Biochemist: The target is the MogA/MoaB family molybdenum cofactor biosynthesis protein from Tetragenococcus halophilus: MLPDDKEQLIKAMKRICDQKNADLILTTGGTGLAPRDCMPEATQAVGQRNVPGISEAMRNFSMQITKRSMLSRGVSVIRHQTLIINLPGSPKAVEESLTYIIDQLPHAIGLIQDRQNEAYKH

The starting nanobody, numbered sequentially along its chain, is: QVQLVESGGGLVQSGDSLRLSCTASGRTPNILLMGWYRQAPGKRRELVADIFSSGRKKYADSVKGRFTISRDNTKDTVYLQMNSLKPEDTAVYYCNAIILSLLRRYWGKGTQVTVSS

Computed backbone of the complex, before any changes:
Amino acid sequence: MLPDDKEQLIKAMKRICDQKNADLILTTGGTGLAPRDCMPEATQAVGQRNVPGISEAMRNFSMQITKRSMLSRGVSVIRHQTLIINLPGSPKAVEESLTYIIDQLPHAIGLIQDRQNEAYKH
Amino acid sequence: QVQLVESGGGLVQSGDSLRLSCTASGRTPNILLMGWYRQAPGKRRELVADIFSSGRKKYADSVKGRFTISRDNTKDTVYLQMNSLKPEDTAVYYCNAIILSLLRRYWGKGTQVTVSS
């Protein structure tokens, strides 16, 4: 079960990135310390370049709410023109984390895709 | 193109109430949150209240118990009921919204609230 689920996640994310079907992939859950938690590993297997600052910023922000945030293994990566970000598992944490980082995402995607002349970058 | 239009500001006396409203116009699919910030002269813009699409609410400590945020999803409108107003509540109040499908935060032009003693 677990290896099959991980491989299915990898295949799905690679397909989305390789076919340029999305600029951004957001995942939820699977970032904890349990043996079944494999989202960071699946994400790393898909990614070509790491973006540790995004995940570090989210953890640092969440530490203001709970120290349990230090136990999150969530990562952020780039594959081709797609940014992939692991979000936490709880709906509240997803809302808080996404609200915290949202302002940087259009700029980040613009840089990944080398779109320097678009007025929309700001 | 999304625009946020605030209304309901004004000059009131300490202890009075005001109700602000803000309507999002344009294509606004998948709004993550709507809310209010405020900025007094010489100060940083600060969060007053947010309401998420889930209905979850968040308030600044300075307004808890006096202000109530609510949302009418059928009109893409957020409201801020401000009770027991104090002179320190004097500020320009800005509506904001995060529209997830557009990956953007939007701001209104602001509405002035002045509370005299």
């Amino acid at each position: 079960m677990l290896p099959d689920d991980k491989e299915q996640l990898i295949k799905a994310m690679k397909r989305i990135c390789d076919q340029k079907n999305a600029d951004l992939i957001l995942t939820t859950g699977g970032t904890g310390l349990a043996p079944r938690d494999c989202m960071p590993e699946a994400t790393q297997a898909v990614g070509q370049r790491n973006v540790p600052g995004i995940s570090e910023a989210m953890r640092n922000f969440s530490m203001q709410i709970t120290k349990r945030s230090m136990l999150s293994r969530g990562v952020s990566v780039i594959r081709h023109q797609t940014l992939i970000i692991n979000l936490p598992g709880s709906p509240k944490a997803v809302e808080e984390s996404l609200t915290y980082i949202i302002d940087q995402l259009p700029h980040a995607i613009g840089l990944i895709q080398d779109r320097q002349n678009e007025a929309y970058k700001h | 193109q999304v625009q946020l239009v605030e209304s309901g500001g004004g000059l009131v006396q300490s202890g009075d109430s005001l109700r602000l409203s803000c309507t999002a116009s344009g294509r606004t699919p998948n709004i993550l949150l709507m809310g209010w910030y405020r900025q007094a002269p010489g100060k940083r813009r600060e969060l007053v209240a947010d309401i998420f699409s889930s209905g979850r609410k968040k308030y600044a400590d300075s307004v808890k118990g006096r202000f109530t945020i609510s949302r009418d999803n059928t009109k893409d409108t957020v409201y801020l009921q401000m009770n027991s107003l104090k002179p320190e509540d004097t500020a320009v109040y800005y509506c904001n919204a995060i529209i997830l499908s557009l990956l953007r935060r939007y701001w209104g032009k602001g509405t002035q609230v002045t509370v005299s003693s």

Structural biologist: All structures and binding outcomes here are computed by a model, not measured.

Biochemist: What happens with R56L, in the nanobody's CDR2?

Structural biologist: Arg56 forms salt bridges with target Glu95 and Glu96 and lies against target Lys92, despite their like charges. The variant underperforms the starting design in silico, and the model cannot place it reliably. Leucine cannot pair with the glutamates, which probably costs more than relieving the repulsion gains.

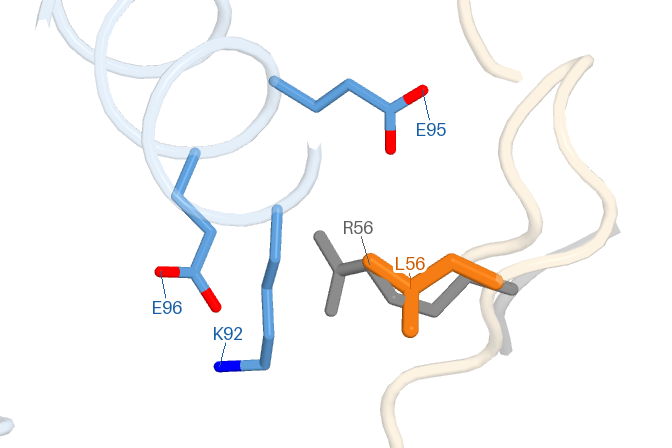
R56L near target Lys92, Glu95 and Glu96, with the old side chain in gray, the new one in orange and target residues in blue. In every panel, a dashed line is a polar contact in that particular model; the text follows the consensus of the predictions, so the two can differ.

Biochemist: And S53D, in the same loop?

Structural biologist: Ser53 has no consistent contact with the target. Predicted binding is essentially unchanged, so the starting design stays. Aspartate makes no lasting contact either, which may explain the indifference.

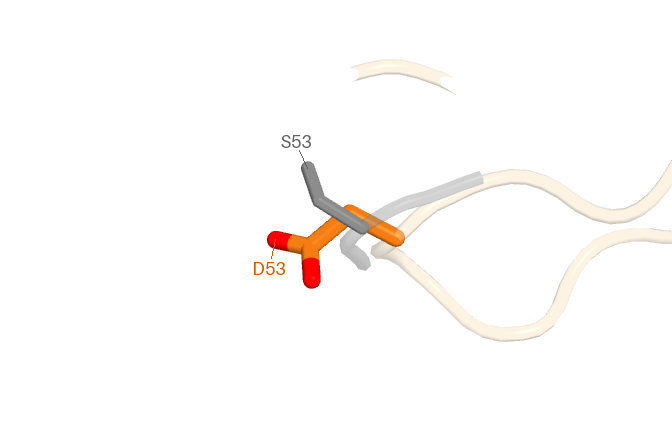
S53D, with no target residue near enough to draw.

Biochemist: What if S53D comes together with P29D in CDR1?

Structural biologist: Neither Pro29 nor Ser53 steadily touches the target. This pair is a better predicted binder and becomes the best design so far. Neither aspartate engages the target, though the nanobody's Leu103 now also meets target Leu105. Since S53D alone is neutral, the gain seems to need Asp29, alone or in combination, but the contacts do not show why.

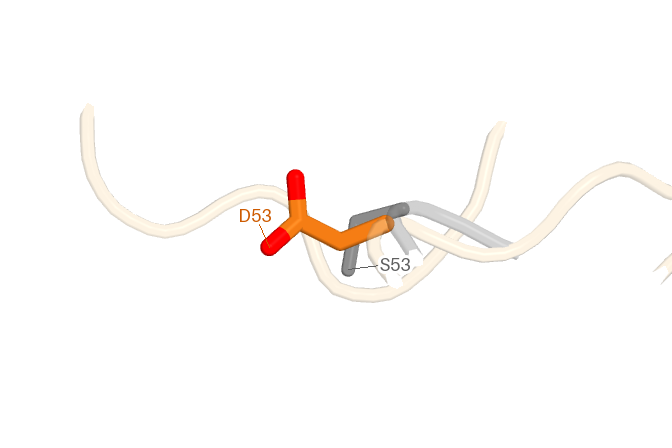
The S53D site of the double mutant, with no target residue close enough to show.

Biochemist: With both aspartates kept, how does I98L in CDR3 fare?

Structural biologist: The nanobody's Ile98 rests on Thr99 and Ile102, in a helical part of the target. The modelled interface deteriorates sharply, and no dependable pose emerges. Leucine is equally large and hydrophobic but branches farther from the backbone, so shape probably matters here.

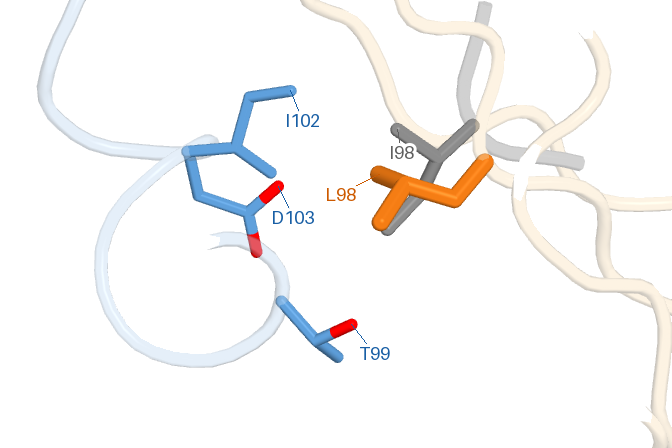
I98L beside target Thr99, Ile102 and Asp103.

Biochemist: What about L33G in CDR1?

Structural biologist: Leu33 sits against target Thr99. The variant is far less likely to bind, by the model, and its placement is uncertain. Glycine removes the side chain covering the threonine and may also loosen the loop.

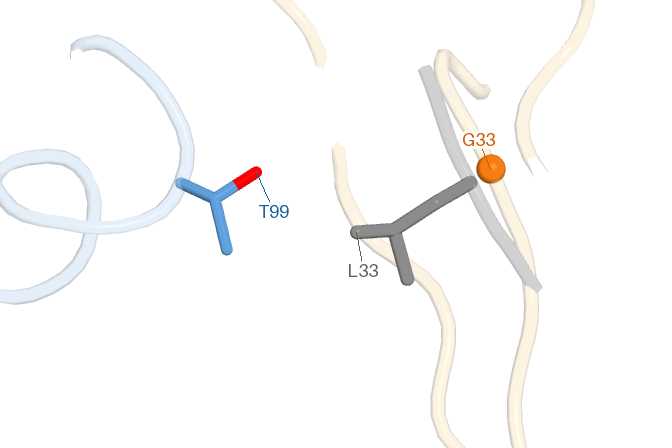
L33G laid onto the earlier design's pose, with target Thr99.

Biochemist: And L100V in CDR3?

Structural biologist: The nanobody's Leu100 nestles against target Leu98. Valine makes a poorer predicted binder than the best design so far. It only grazes that leucine, apparently too short to cover it. The nanobody's Leu32 picks up contact with the same residue, while its Lys58 loses a salt bridge to target Glu96.

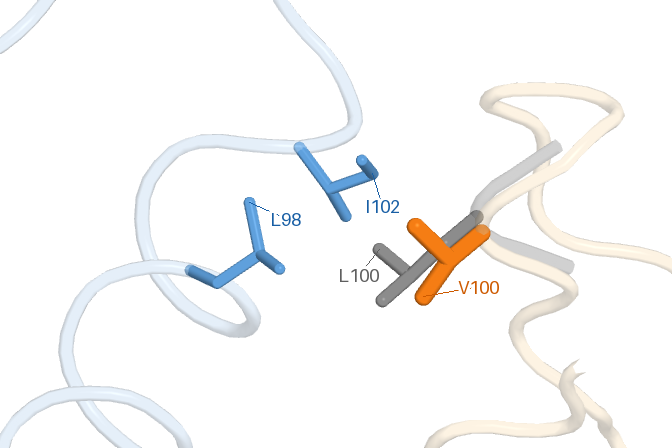
L100V next to target Leu98 and Ile102.

Biochemist: What does R56M do?

Structural biologist: It replaces the arginine that touches target Lys92 and pairs with Glu95 and Glu96. The modelled interface deteriorates. Methionine still lies along Lys92, and the nanobody's Ser54 gains a backbone hydrogen bond with Glu95, but that seemingly cannot make up for the lost salt bridges.

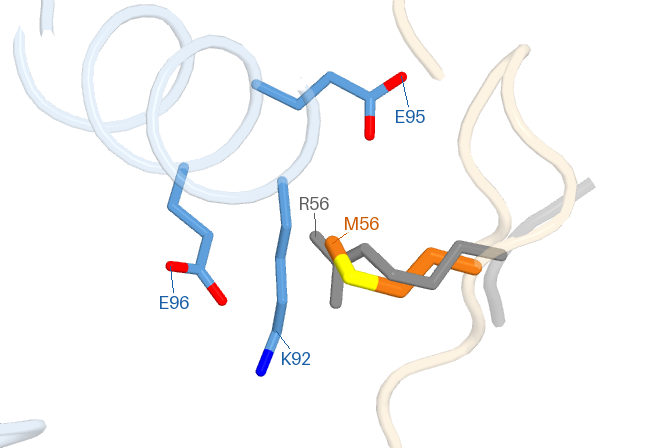
R56M with target Lys92, Glu95 and Glu96.

Biochemist: And an aromatic ring there, R56Y?

Structural biologist: The same arginine contacts with target Lys92, Glu95 and Glu96 are at stake. This variant underperforms in silico. Tyrosine leans on Lys92 and Glu96 and hydrogen-bonds to the latter, while the nanobody's Lys58 loses its bridge to that glutamate. A neutral hydroxyl is probably a weak substitute for arginine between these acids.

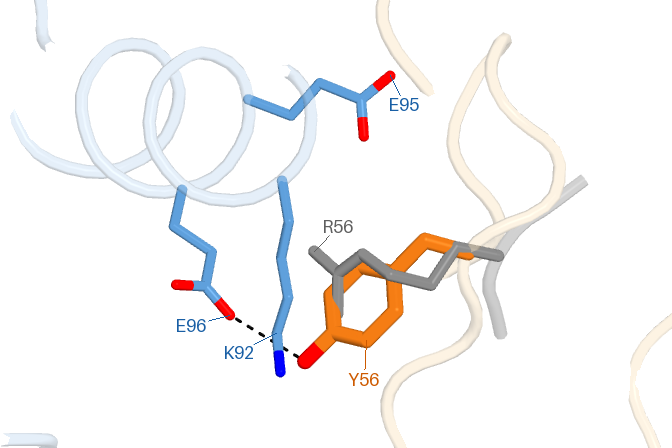
R56Y among target Lys92, Glu95 and Glu96.

Biochemist: How do L33Y and F52S fare together?

Structural biologist: Leu33 covers target Thr99, and Phe52 in CDR2 lies against target Glu95. The result is a much poorer predicted binder, with no trustworthy pose. Tyrosine might crowd the threonine, or serine might leave a gap where the ring was; the pair does not separate these possibilities.

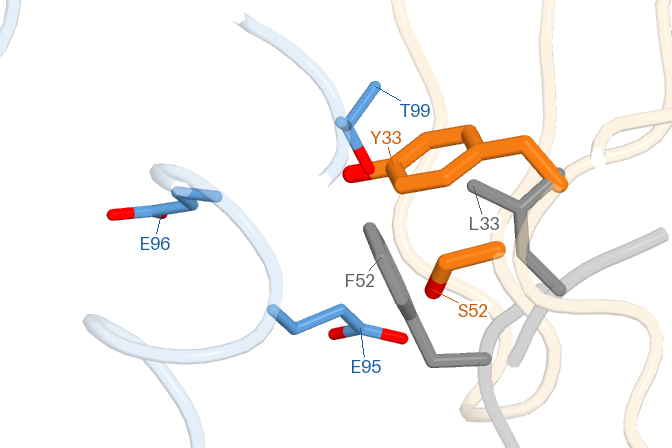
L33Y and F52S with target Glu95, Glu96 and Thr99.

Biochemist: What about L103I in CDR3?

Structural biologist: The nanobody's Leu103 touches target Leu24, on a strand, and the helical Ile102 and Leu105. The modelled interface improves, making this the best design so far. Isoleucine keeps Leu24 and Leu105 but trades Ile102 for Ile109. Its branching appears to suit this hydrophobic patch better.

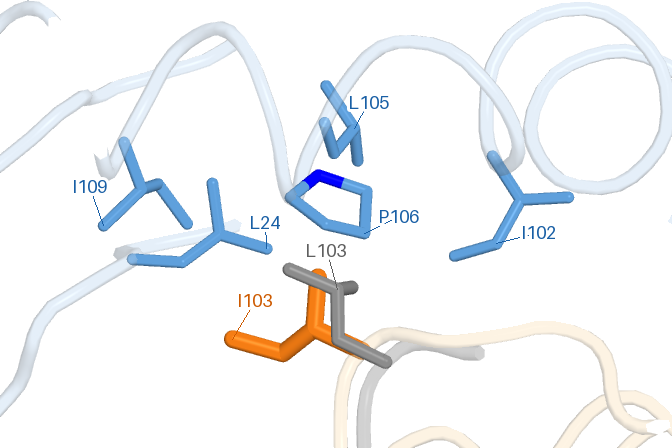
L103I amid target Leu24, Ile102, Leu105, Pro106 and Ile109.

Biochemist: Building on Ile103, what does L32F in CDR1 do?

Structural biologist: Leu32 at this point contacts target Glu95 and Leu98. The variant outperforms the best design so far in silico and takes its place. Phenylalanine has the same partners, and its broad ring plausibly covers the leucine and the glutamate's carbon chain more fully. The gain comes even though the nanobody's Asp53 now sits near the like charge of Glu95.

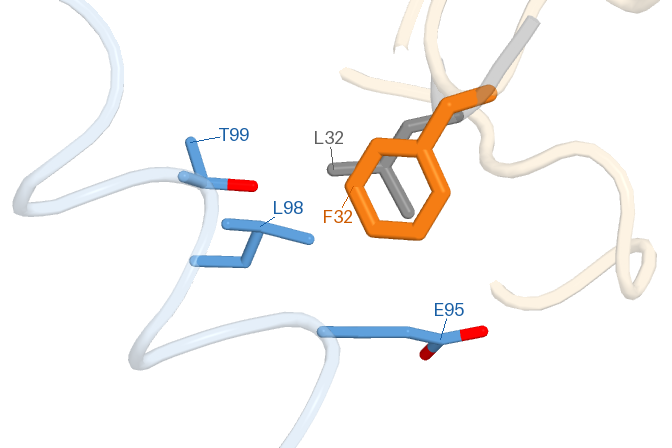
L32F against target Glu95, Leu98 and Thr99.

Biochemist: With Phe32 carried forward, what about S54P plus R105G?

Structural biologist: Ser54 in CDR2 hydrogen-bonds to target Glu95. Arg105 in CDR3 lies against target Asp103, forms a salt bridge with it and hydrogen-bonds to the backbone of target Thr99. By the model, binding becomes much less likely, and the pose is unresolved. Neither new side chain can supply those bonds, and both could disturb their loops, so either mutation may be responsible.

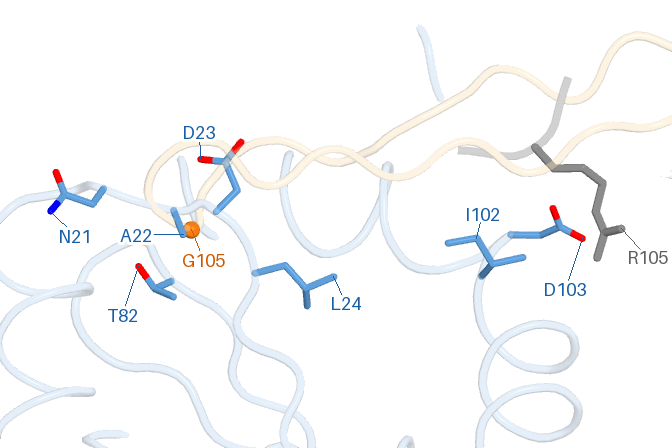
R105G laid onto the earlier design's pose, with target Asn21, Ala22, Asp23, Leu24, Thr82, Ile102 and Asp103.

Biochemist: And L100M?

Structural biologist: The nanobody's Leu100 still rests on target Leu98. The variant performs about equally in silico, so leucine stays. Methionine reaches both Leu98 and Ile102 on the target, and the nanobody's Arg104 settles against target Pro106. Taken with valine, this suggests that the position needs enough hydrophobic reach, while extra contacts need not help.

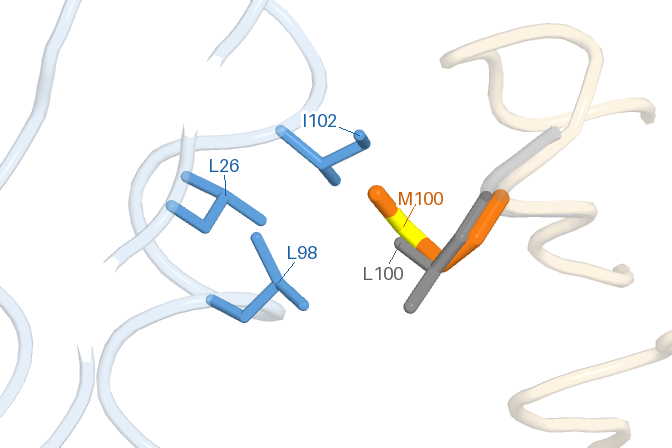
L100M near target Leu26, Leu98 and Ile102.

Biochemist: How about S54Y with R105L?

Structural biologist: Again, Ser54 bonds to target Glu95, while Arg105 holds target Asp103 and the Thr99 backbone. This variant underperforms badly in silico and has no convincing pose. Tyrosine may be too bulky for the serine's spot, and leucine cannot make the arginine's polar bonds. With both positions changed, their individual importance stays unknown.

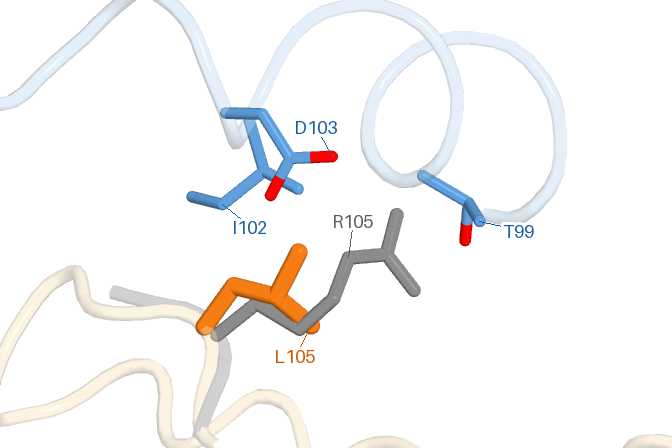
R105L laid onto the earlier design's pose, with target Thr99, Ile102 and Asp103.

Biochemist: What does F52N do on its own?

Structural biologist: The ring of Phe52 lies against target Glu95. The modelled interface deteriorates greatly. Asparagine touches that glutamate and even hydrogen-bonds to it, but the nanobody's Ser54 loses its own bond there. Its Leu33 and Asp50 now approach Glu95, the latter with a like charge, and its Arg105 meets target Ile102. Meanwhile Asp53 and Arg56 move clear of the target's like charges. The ring probably holds this region in an arrangement that a small polar group cannot maintain.

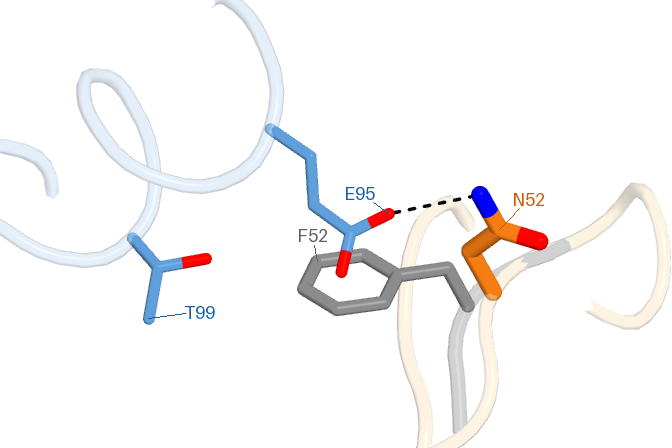
F52N with target Glu95 and Thr99.

Biochemist: And R56K?

Structural biologist: Arg56 continues to bridge target Glu95 and Glu96 while lying against Lys92. Lysine gives a far poorer predicted binder. It keeps the Glu95 bridge and the like-charge contact with Lys92, but loses Glu96. Positive charge alone therefore seems insufficient: arginine's broad guanidinium group can engage both acids at once.

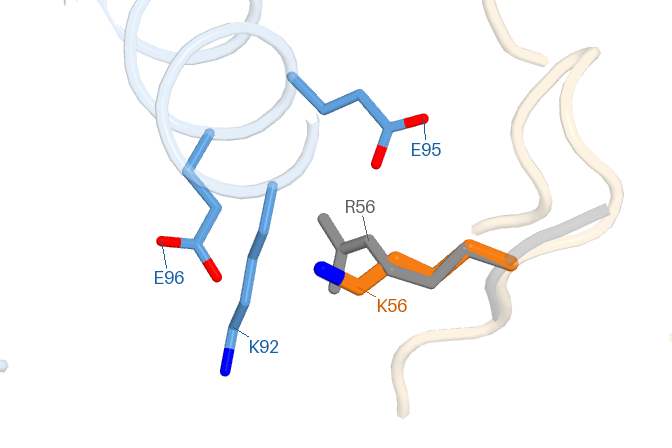
R56K beside target Lys92, Glu95 and Glu96.

Biochemist: What happens with R56S and R104Y together?

Structural biologist: Arg56 has those same salt bridges and the Lys92 contact, whereas Arg104 in CDR3 only brushes target Ile102 and Pro106. The variant is much less likely to bind, by the model, which cannot settle on a pose. Losing Arg56 is a plausible cause, given the other replacements there, but Tyr104 could contribute too.

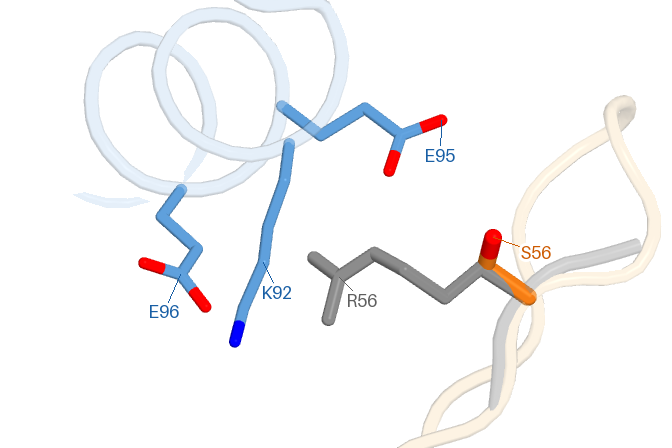
R56S laid onto the earlier design's pose, with target Lys92, Glu95 and Glu96.

Biochemist: Which design is best overall?

Structural biologist: The one carrying P29D, L32F, S53D and L103I. It is a far better predicted binder than the start, and the model is confident of its interface. Its sequence is: QVQLVESGGGLVQSGDSLRLSCTASGRTDNIFLMGWYRQAPGKRRELVADIFDSGRKKYADSVKGRFTISRDNTKDTVYLQMNSLKPEDTAVYYCNAIILSLIRRYWGKGTQVTVSS

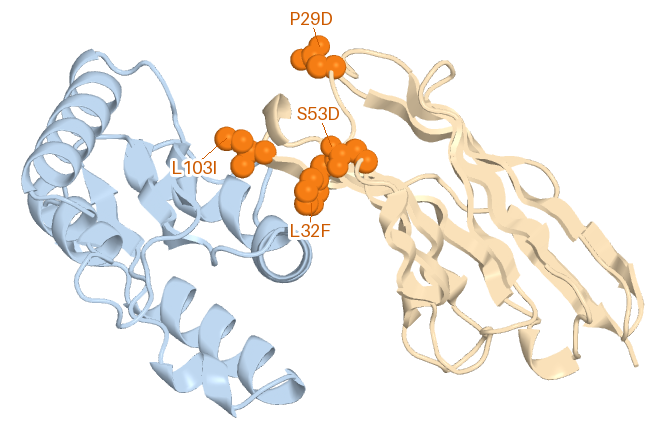
The whole final complex, with the target pale blue, the nanobody pale orange and the side chains that differ from the start as orange spheres.

Biochemist: So what does this target want from a binder?

Structural biologist: The predictions favor closely fitted nonpolar side chains along its helical surface. On the nanobody, that means Phe32 over target Glu95 and Leu98, Leu33 on Thr99, and the Phe52 ring against Glu95. In CDR3, they favor isoleucine at 98 against target Thr99 and Ile102, leucine or methionine at 100 to reach target Leu98, and isoleucine at 103 for the patch of target Leu24, Leu105 and Ile109.

For the target's acidic residues, they favor arginine specifically at nanobody position 56, spanning Glu95 and Glu96. Ser54, bonded to target Glu95, and Arg105, bonded to target Asp103 and the Thr99 backbone, look worth keeping, though they are only ever changed together. Asp29 and Asp53 help as a pair for reasons that remain unclear.

The predictions argue against shrinking the nanobody's side chains at 33, 52 or 100, replacing its Arg56 even with lysine, and treating leucine and isoleucine as interchangeable.